Side-chain changes in a minibinder against an NlpC/P60 domain

The target is a protein containing an NlpC/P60 domain, a fold often found in cell-wall peptidases. The binding site spans its N-terminal helix and a group of strands, loops and a short helix toward the C-terminus.

Target sequence: MHRACTEFFGIEYNPKGWDCVDLTLAVQRKLFGRGFSVPEDRTQARRQQLNLFRQNLVHTSNPTTGDVALMRDTGRSRADHIGTVFIIGGELCILHTTERTDTLFTRARLLSDLGITLEDYYTWRS

Starting binder, 63 residues: MNYIKDLVEKILDGELNKKEAKKEAKKTYKKVVKKKKKSKKEKKEYKFEFFEQMSFILEYVYN

Modelled complex:
């Protein structure tokens, strides 16, 4: 278990301040040292951070701790749900937040119980 | 107060045995769900996921 991720457990989902993008950006910055600039405006900060992710992430078929999972939530036309991968006891888990669960990790093989489809994994370009 | 963080840290720090941890998880769930502004259906889904996560943590730490 990655002890540092306990800081995020149970934080309530909030579409105005703590959605899946907010969580993932915070996890990647605080635990993995990525996304180093934070502008004062949340909307601009999110766009800048996501652009950095897009420029520095590549698809992987063998995800590991610190990688990014791209998912499709129930009824969405695009895969716009994201989370951070953690390998725990050999199990692939996703630390993410949803309106239904707030912030927690979910074993990837159980995402379908939440109506969420795993689309792709991305790892950071070396 | 972040009841979930506090519980998980106690488990990771070895302050609870498996039986105690299960009991504390039930207490923690009751404290957390009282604060939720969720429908009956949404609370049922939350309950399932809360205890699925706790079951996994307990299995990882104590097995």
């Amino acid at each position: 278990m990655h002890r540092a991720c306990t800081e995020f457990f149970g934080i309530e989902y909030n579409p105005k301040g703590w959605d899946c993008v907010d969580l993932t950006l915070a996890v990647q910055r605080k635990l993995f040292g990525r996304g180093f600039s934070v502008p004062e405006d949340r909307t601009q900060a999110r766009r800048q951070q996501l652009n950095l992710f897009r420029q520095n992430l590549v698809h992987t078929s063998n995800p590991t701790t610190g990688d990014v999972a791209l998912m499709r939530d129930t009824g969405r036309s695009r895969a716009d749900h994201i989370g951070t991968v953690f390998i725990i006891g050999g199990e692939l888990c996703i630390l993410h937040t949803t309106e239904r669960t707030d912030t927690l990790f979910t074993r990837a093989r159980l995402l379908s119980d939440l109506g969420i489809t795993l689309e792709d994994y991305y790892t950071w370009r070396s | 107060m972040n009841y979930i963080k506090d519980l998980v840290e106690k488990i990771l720090d070895g302050e609870l045995n498996k039986k105690e941890a299960k009991k504390e998880a039930k207490k923690t769930y009751k404290k957390v769900v009282k604060k939720k502004k969720k429908s009956k259906k949404e609370k049922k889904e939350y309950k399932f996921e809360f205890f699925e996560q706790m079951s996994f943590i307990l299995e990882y730490v104590y097995n």

The binder's first helix lies against target residues R3, T6, E7 and F9. Its third helix covers the target's nonpolar I88, C93, L104 and F105, with T101 and R107 alongside. All structures and effects described here are predictions from modelling, and none has been checked by experiment. Each round alters the reference, meaning the best design so far, and is compared with it.

Round 1 makes D13Q/E52D, and predicted affinity is lower. In the reference, binder D13 forms a salt bridge with target R3, while binder E52 forms one with target R107 and rests against L110. Glutamine removes a charge and aspartate shortens the reach. The variant has no reliable modelled placement, and neither change can be blamed separately.

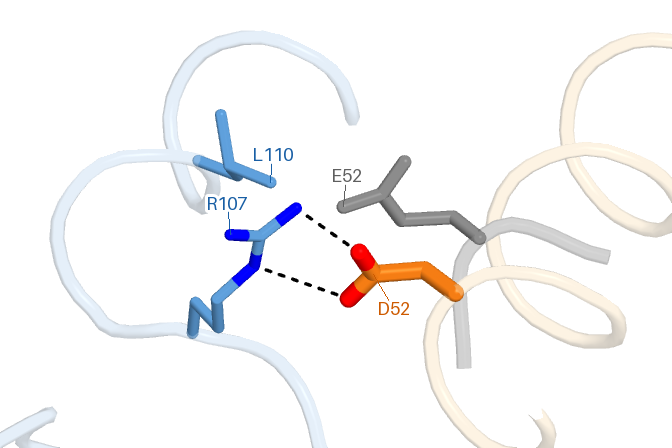
E52D with target R107 and L110, showing the old side chain in gray, the new one in orange and target residues in blue. In every panel, a dashed line is a polar contact in that particular model; the text counts only contacts that most of the models share.

In round 2, the Y46G variant is predicted to bind more weakly. The tyrosine lies against target T101, and without it the model cannot place the binder with confidence. Glycine offers no side chain to pack and tends to destabilize helices, so either effect could be responsible.

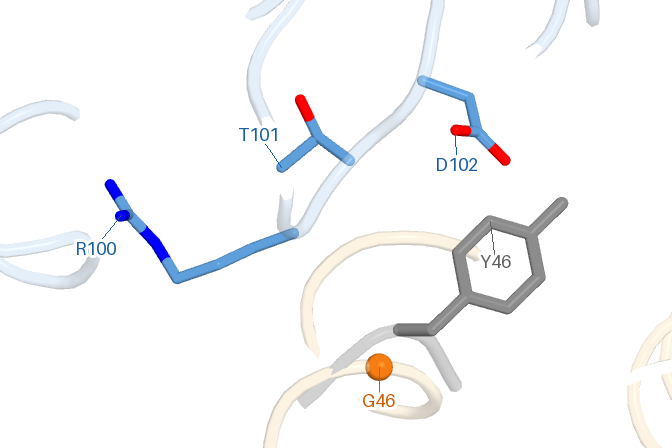
Y46G with target R100, T101 and D102.

Round 3 tries D13L, which is predicted to diminish binding. Leucine is similar to aspartate in shape but cannot form the salt bridge to target R3, a plausible cost. The binder's position becomes uncertain.

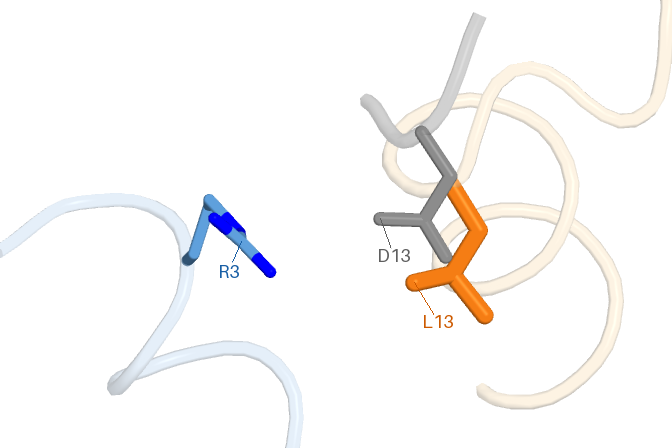
D13L with target R3.

With D13H in round 4, predicted affinity is lower. Histidine is polar but offers target R3 no negative charge, and no dependable complex emerges. Polarity alone seems a poor substitute for aspartate.

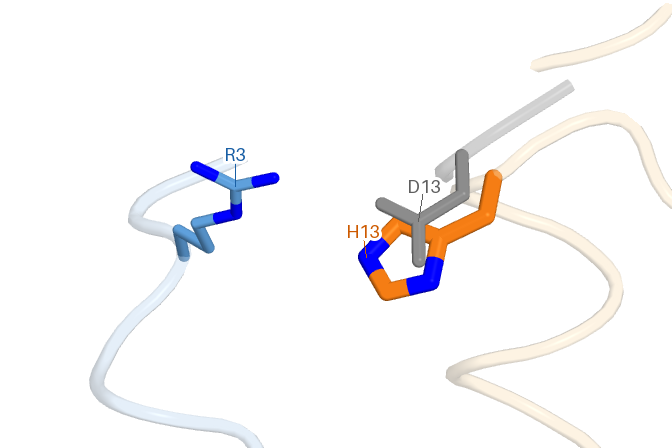
D13H with target R3.

Round 5 introduces D13I, and the design is predicted to bind more weakly. This branched, nonpolar side chain also gives up the charge pairing with target R3, and the binding arrangement is again unresolved.

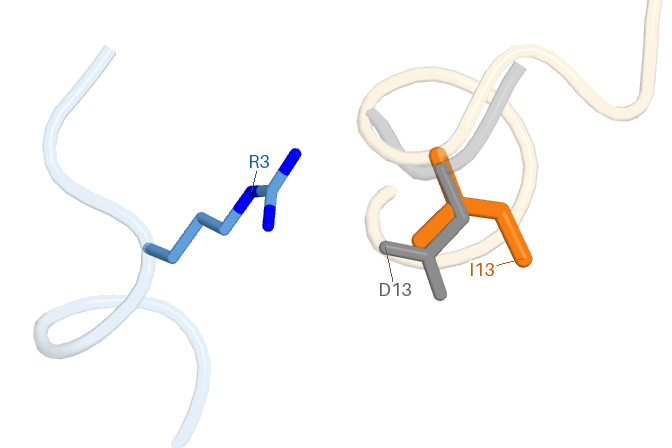
D13I with target R3.

The pair K5R/F56Y, in round 6, is predicted to diminish binding. Binder K5 normally lies along target T6 and E7, and binder F56 sits against target I88, E91, C93, F105 and R107. Arginine enlarges the charged tip, while tyrosine brings a hydroxyl to a largely nonpolar patch. Either might fit poorly, but there is no trustworthy structure to tell us which.

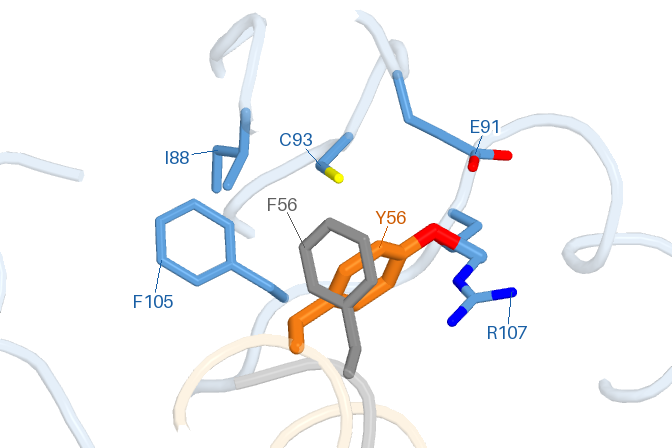
F56Y with target I88, E91, C93, F105 and R107.

Round 7 makes K38H, leaving predicted affinity about the same. The lysine's hydrogen bond to the backbone of target E99 disappears, and histidine only grazes target R100. Elsewhere, binder N2 meets target G10, binder E45 forms a salt bridge with target R100, and binder E49 hydrogen-bonds to target T106. The lost bond appears dispensable or compensated, and the reference keeps K38.

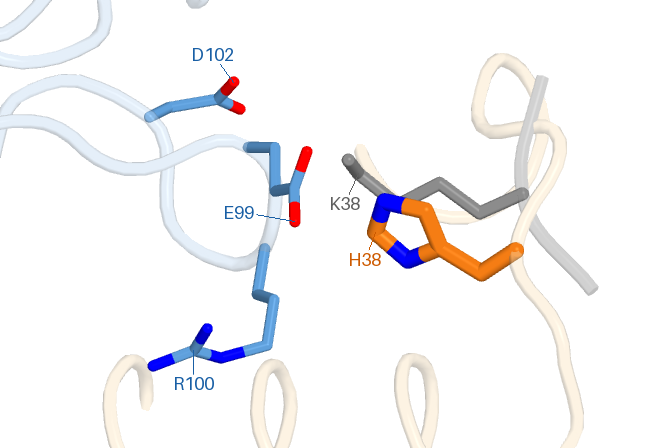
K38H with target E99, R100 and D102.

Round 8 brings K5W, and predicted affinity is far lower. A rigid double ring replaces the slender, positive chain that lay along target T6 and acidic E7. Excess bulk or lost charge may explain the result, though the model finds no convincing way to seat this variant.

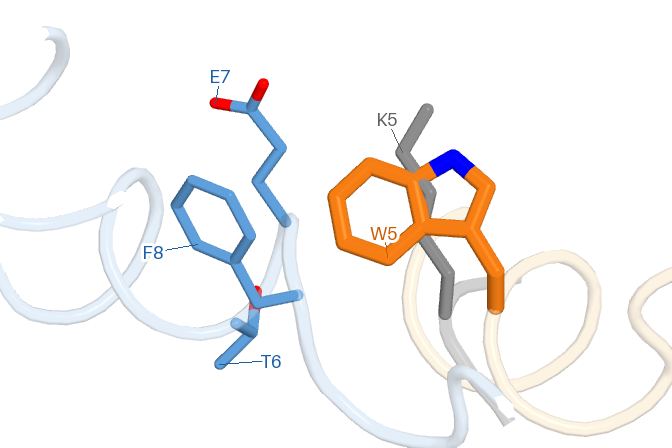
K5W with target T6, E7 and F8.

The Y60L variant of round 9 is predicted to bind about as tightly as the reference. Tyrosine hydrogen-bonds to the backbone of target M1 and packs against M1, I88 and G89, whereas leucine retains only I88. The contacts of binder N2 with target G10 and binder E49 with target T106 reappear. Nonpolar contact with I88 may be enough here, but the change is not kept.

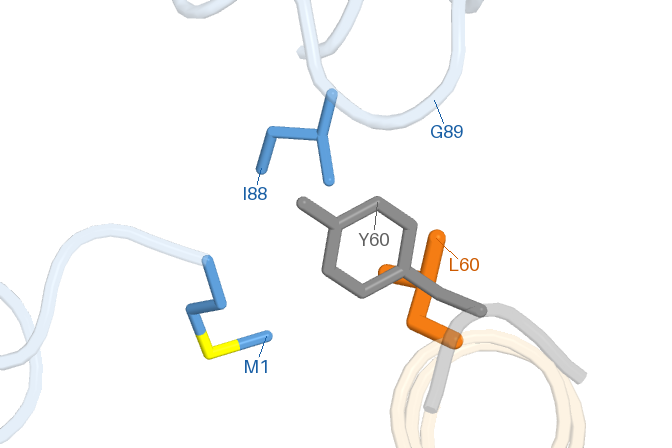
Y60L with target M1, I88 and G89.

Round 10 combines D13W/E59Y, with little change in predicted affinity. Tryptophan lies against target R3 in place of the salt bridge. Binder E59 only brushed target R107, and tyrosine makes no lasting contact. Binder E45 and E49 also pick up target R100 and T106, respectively. A broad aromatic face can stack on arginine, which might compensate where the smaller replacements at 13 do not, although the accompanying change clouds that inference. The starting design remains the reference.

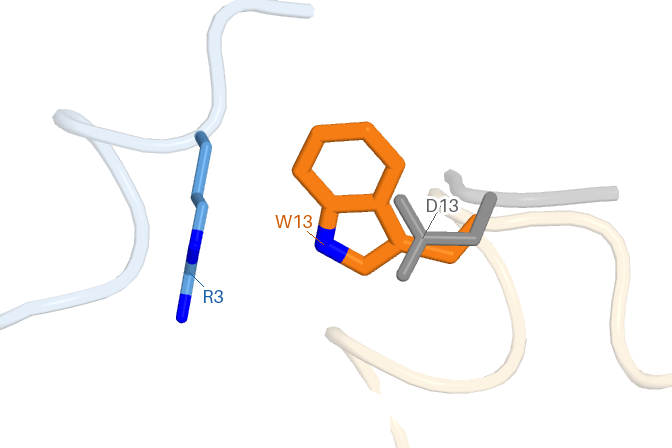
D13W with target R3.

In round 11, E9R is predicted to diminish binding. The glutamate hydrogen-bonds to target T6, and arginine is longer, oppositely charged and unable to accept such a bond. That may be the cause, but the new complex is too uncertain to inspect.

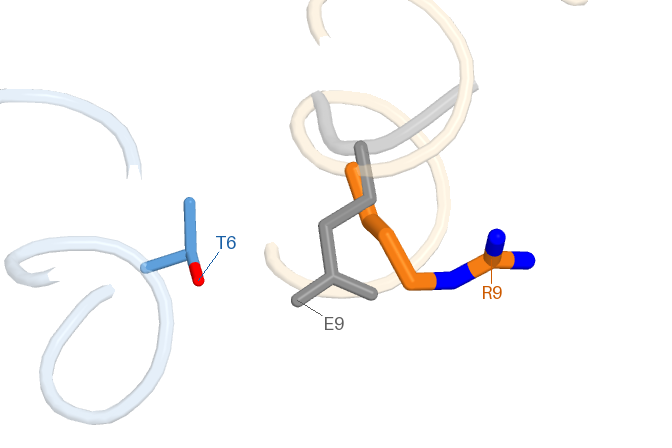
E9R with target T6.

Round 12 makes E52D/Q53H, and predicted affinity is higher. Binder D52 keeps the salt bridge to target R107 but gives up L110. Binder H53 preserves glutamine's packing on target L104 and F105 and its hydrogen bond to the F105 backbone, and it also reaches target F9. Binder V8 and E9 now pack against target T6 too. A ring that can hydrogen-bond plausibly suits nonpolar side chains beside an exposed backbone, though neither change is tested alone. Both enter the reference.

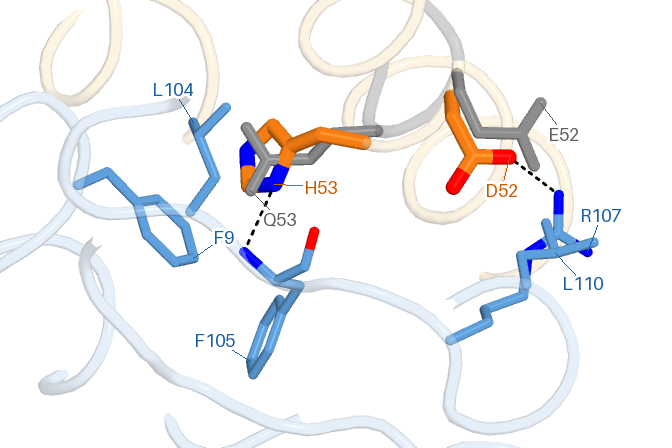
Q53H and E52D with target F9, L104, F105, R107 and L110.

With E49R/I57L in round 13, predicted affinity is essentially unchanged. Arginine keeps glutamate's contacts with target T101 and L114, and adds packing and a backbone hydrogen bond at target D113. Leucine loses isoleucine's faint touch on target F9. The backbone of binder L12 gains a hydrogen bond to target R3, but binder F48 leaves target D113, and a salt bridge from binder E59 to target R107 is lost. Gains and losses may cancel, and neither change is carried forward.

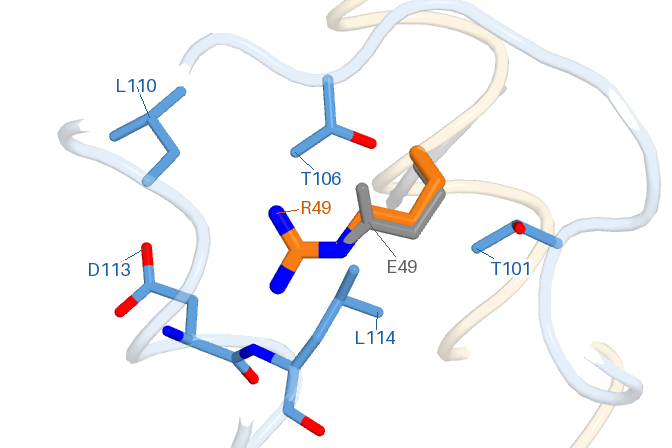
E49R with target T101, T106, L110, D113 and L114.

Round 14 tries L58I, which is predicted to boost binding. Neither side chain makes sustained contact with the target. Neighboring binder I57 now packs against target F9, while binder E59 loses its salt bridge to target R107. A subtle shift of the helix is possible, but the contacts do not clearly explain the gain. I58 joins the reference.

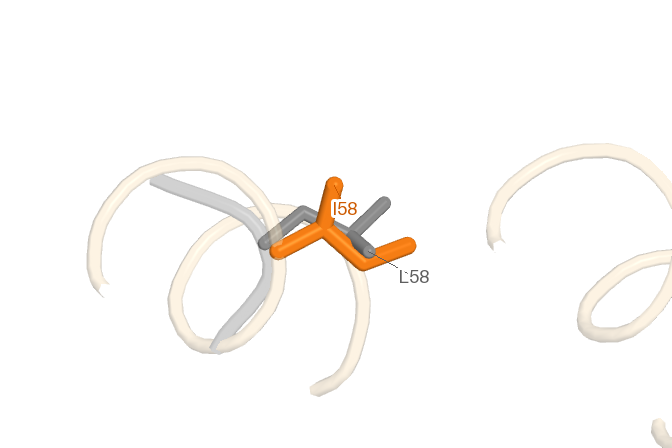
L58I, with no target residue close enough to be drawn.

The I57A variant of round 15 is predicted to bind far more weakly. Isoleucine packs against target M1 and F9, whereas alanine merely skims target H2. Binder I4 moves from target F9 to G10 and L104, binder L12 trades packing on target M1 for a backbone hydrogen bond to R3, and binder E49 loses target L114. Since leucine was tolerated in round 13 without a lasting contact, nonpolar bulk at 57 may matter more than any single contact. I57 stays.

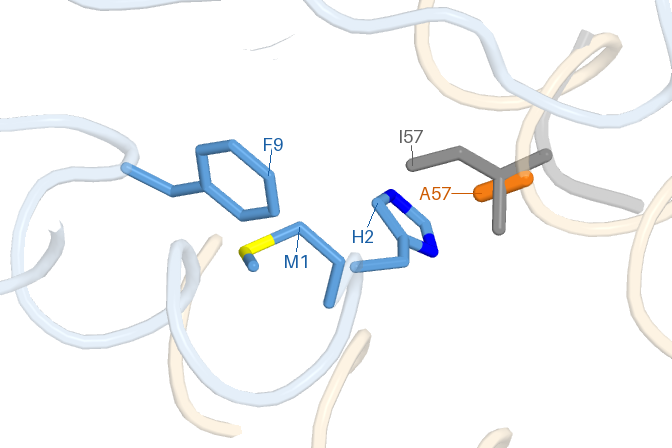
I57A with target M1, H2 and F9.

Round 16 makes F56I, and predicted affinity is far higher. In the current reference, phenylalanine contacts target I88, E91, C93 and R107. Isoleucine drops E91, keeps the others and adds F105. Binder S55 gains a hydrogen bond to target R107 and binder E59 regains its salt bridge there, while binder Y60 leaves target G89. The compact side chain probably fits this patch better and lets nearby polar groups approach R107. The change is kept.

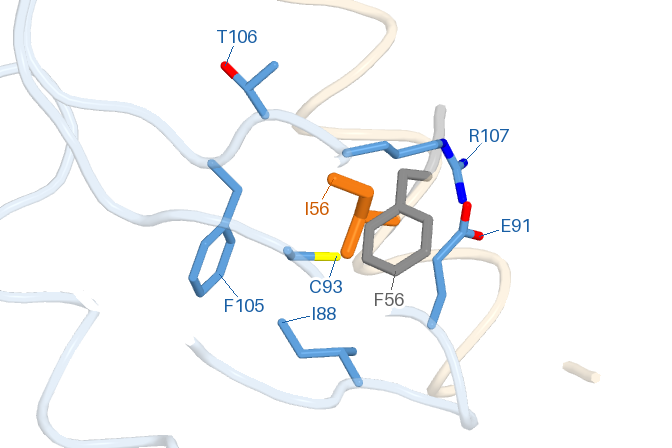
F56I with target I88, E91, C93, F105, T106 and R107.

The best design overall carries E52D/Q53H/F56I/L58I. It is predicted to bind far more tightly than the starting design, and its interface is modelled with confidence.

Final sequence: MNYIKDLVEKILDGELNKKEAKKEAKKTYKKVVKKKKKSKKEKKEYKFEFFDHMSIIIEYVYN

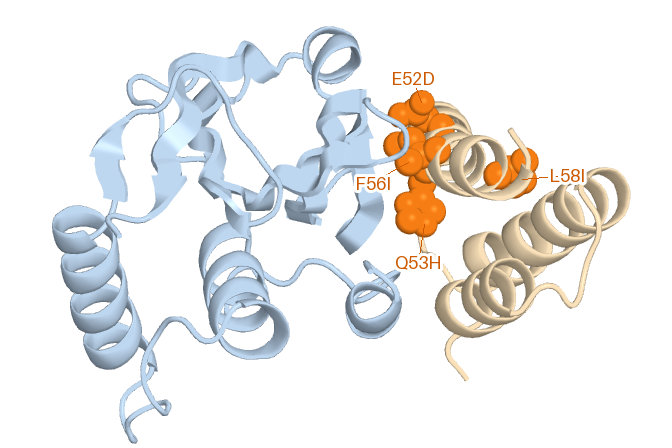
The whole final complex, with the target in pale blue, the binder in pale orange and side chains that differ from the start as orange spheres.

The predictions favor a nonpolar center with polar partners around it. Binder position 56 does best with compact isoleucine against target I88, C93 and F105, and 57 needs nonpolar bulk near target F9. Histidine at binder 53, together with aspartate at 52, is favored for reaching the target's F105 backbone and R107, an arginine that binder S55 and E59 also engage. Isoleucine at 58 seems to help indirectly.

Around this center, the predictions favor keeping binder K5 by target T6 and E7, binder E9 by target T6, binder Y46 on target T101, and binder D13 opposite target R3, where tryptophan may be an alternative. Binder positions 38 and 60 look more forgiving. The changes to avoid are tryptophan at 5, alanine at 57, glycine at 46, arginine at 9, and leucine, isoleucine or histidine at 13.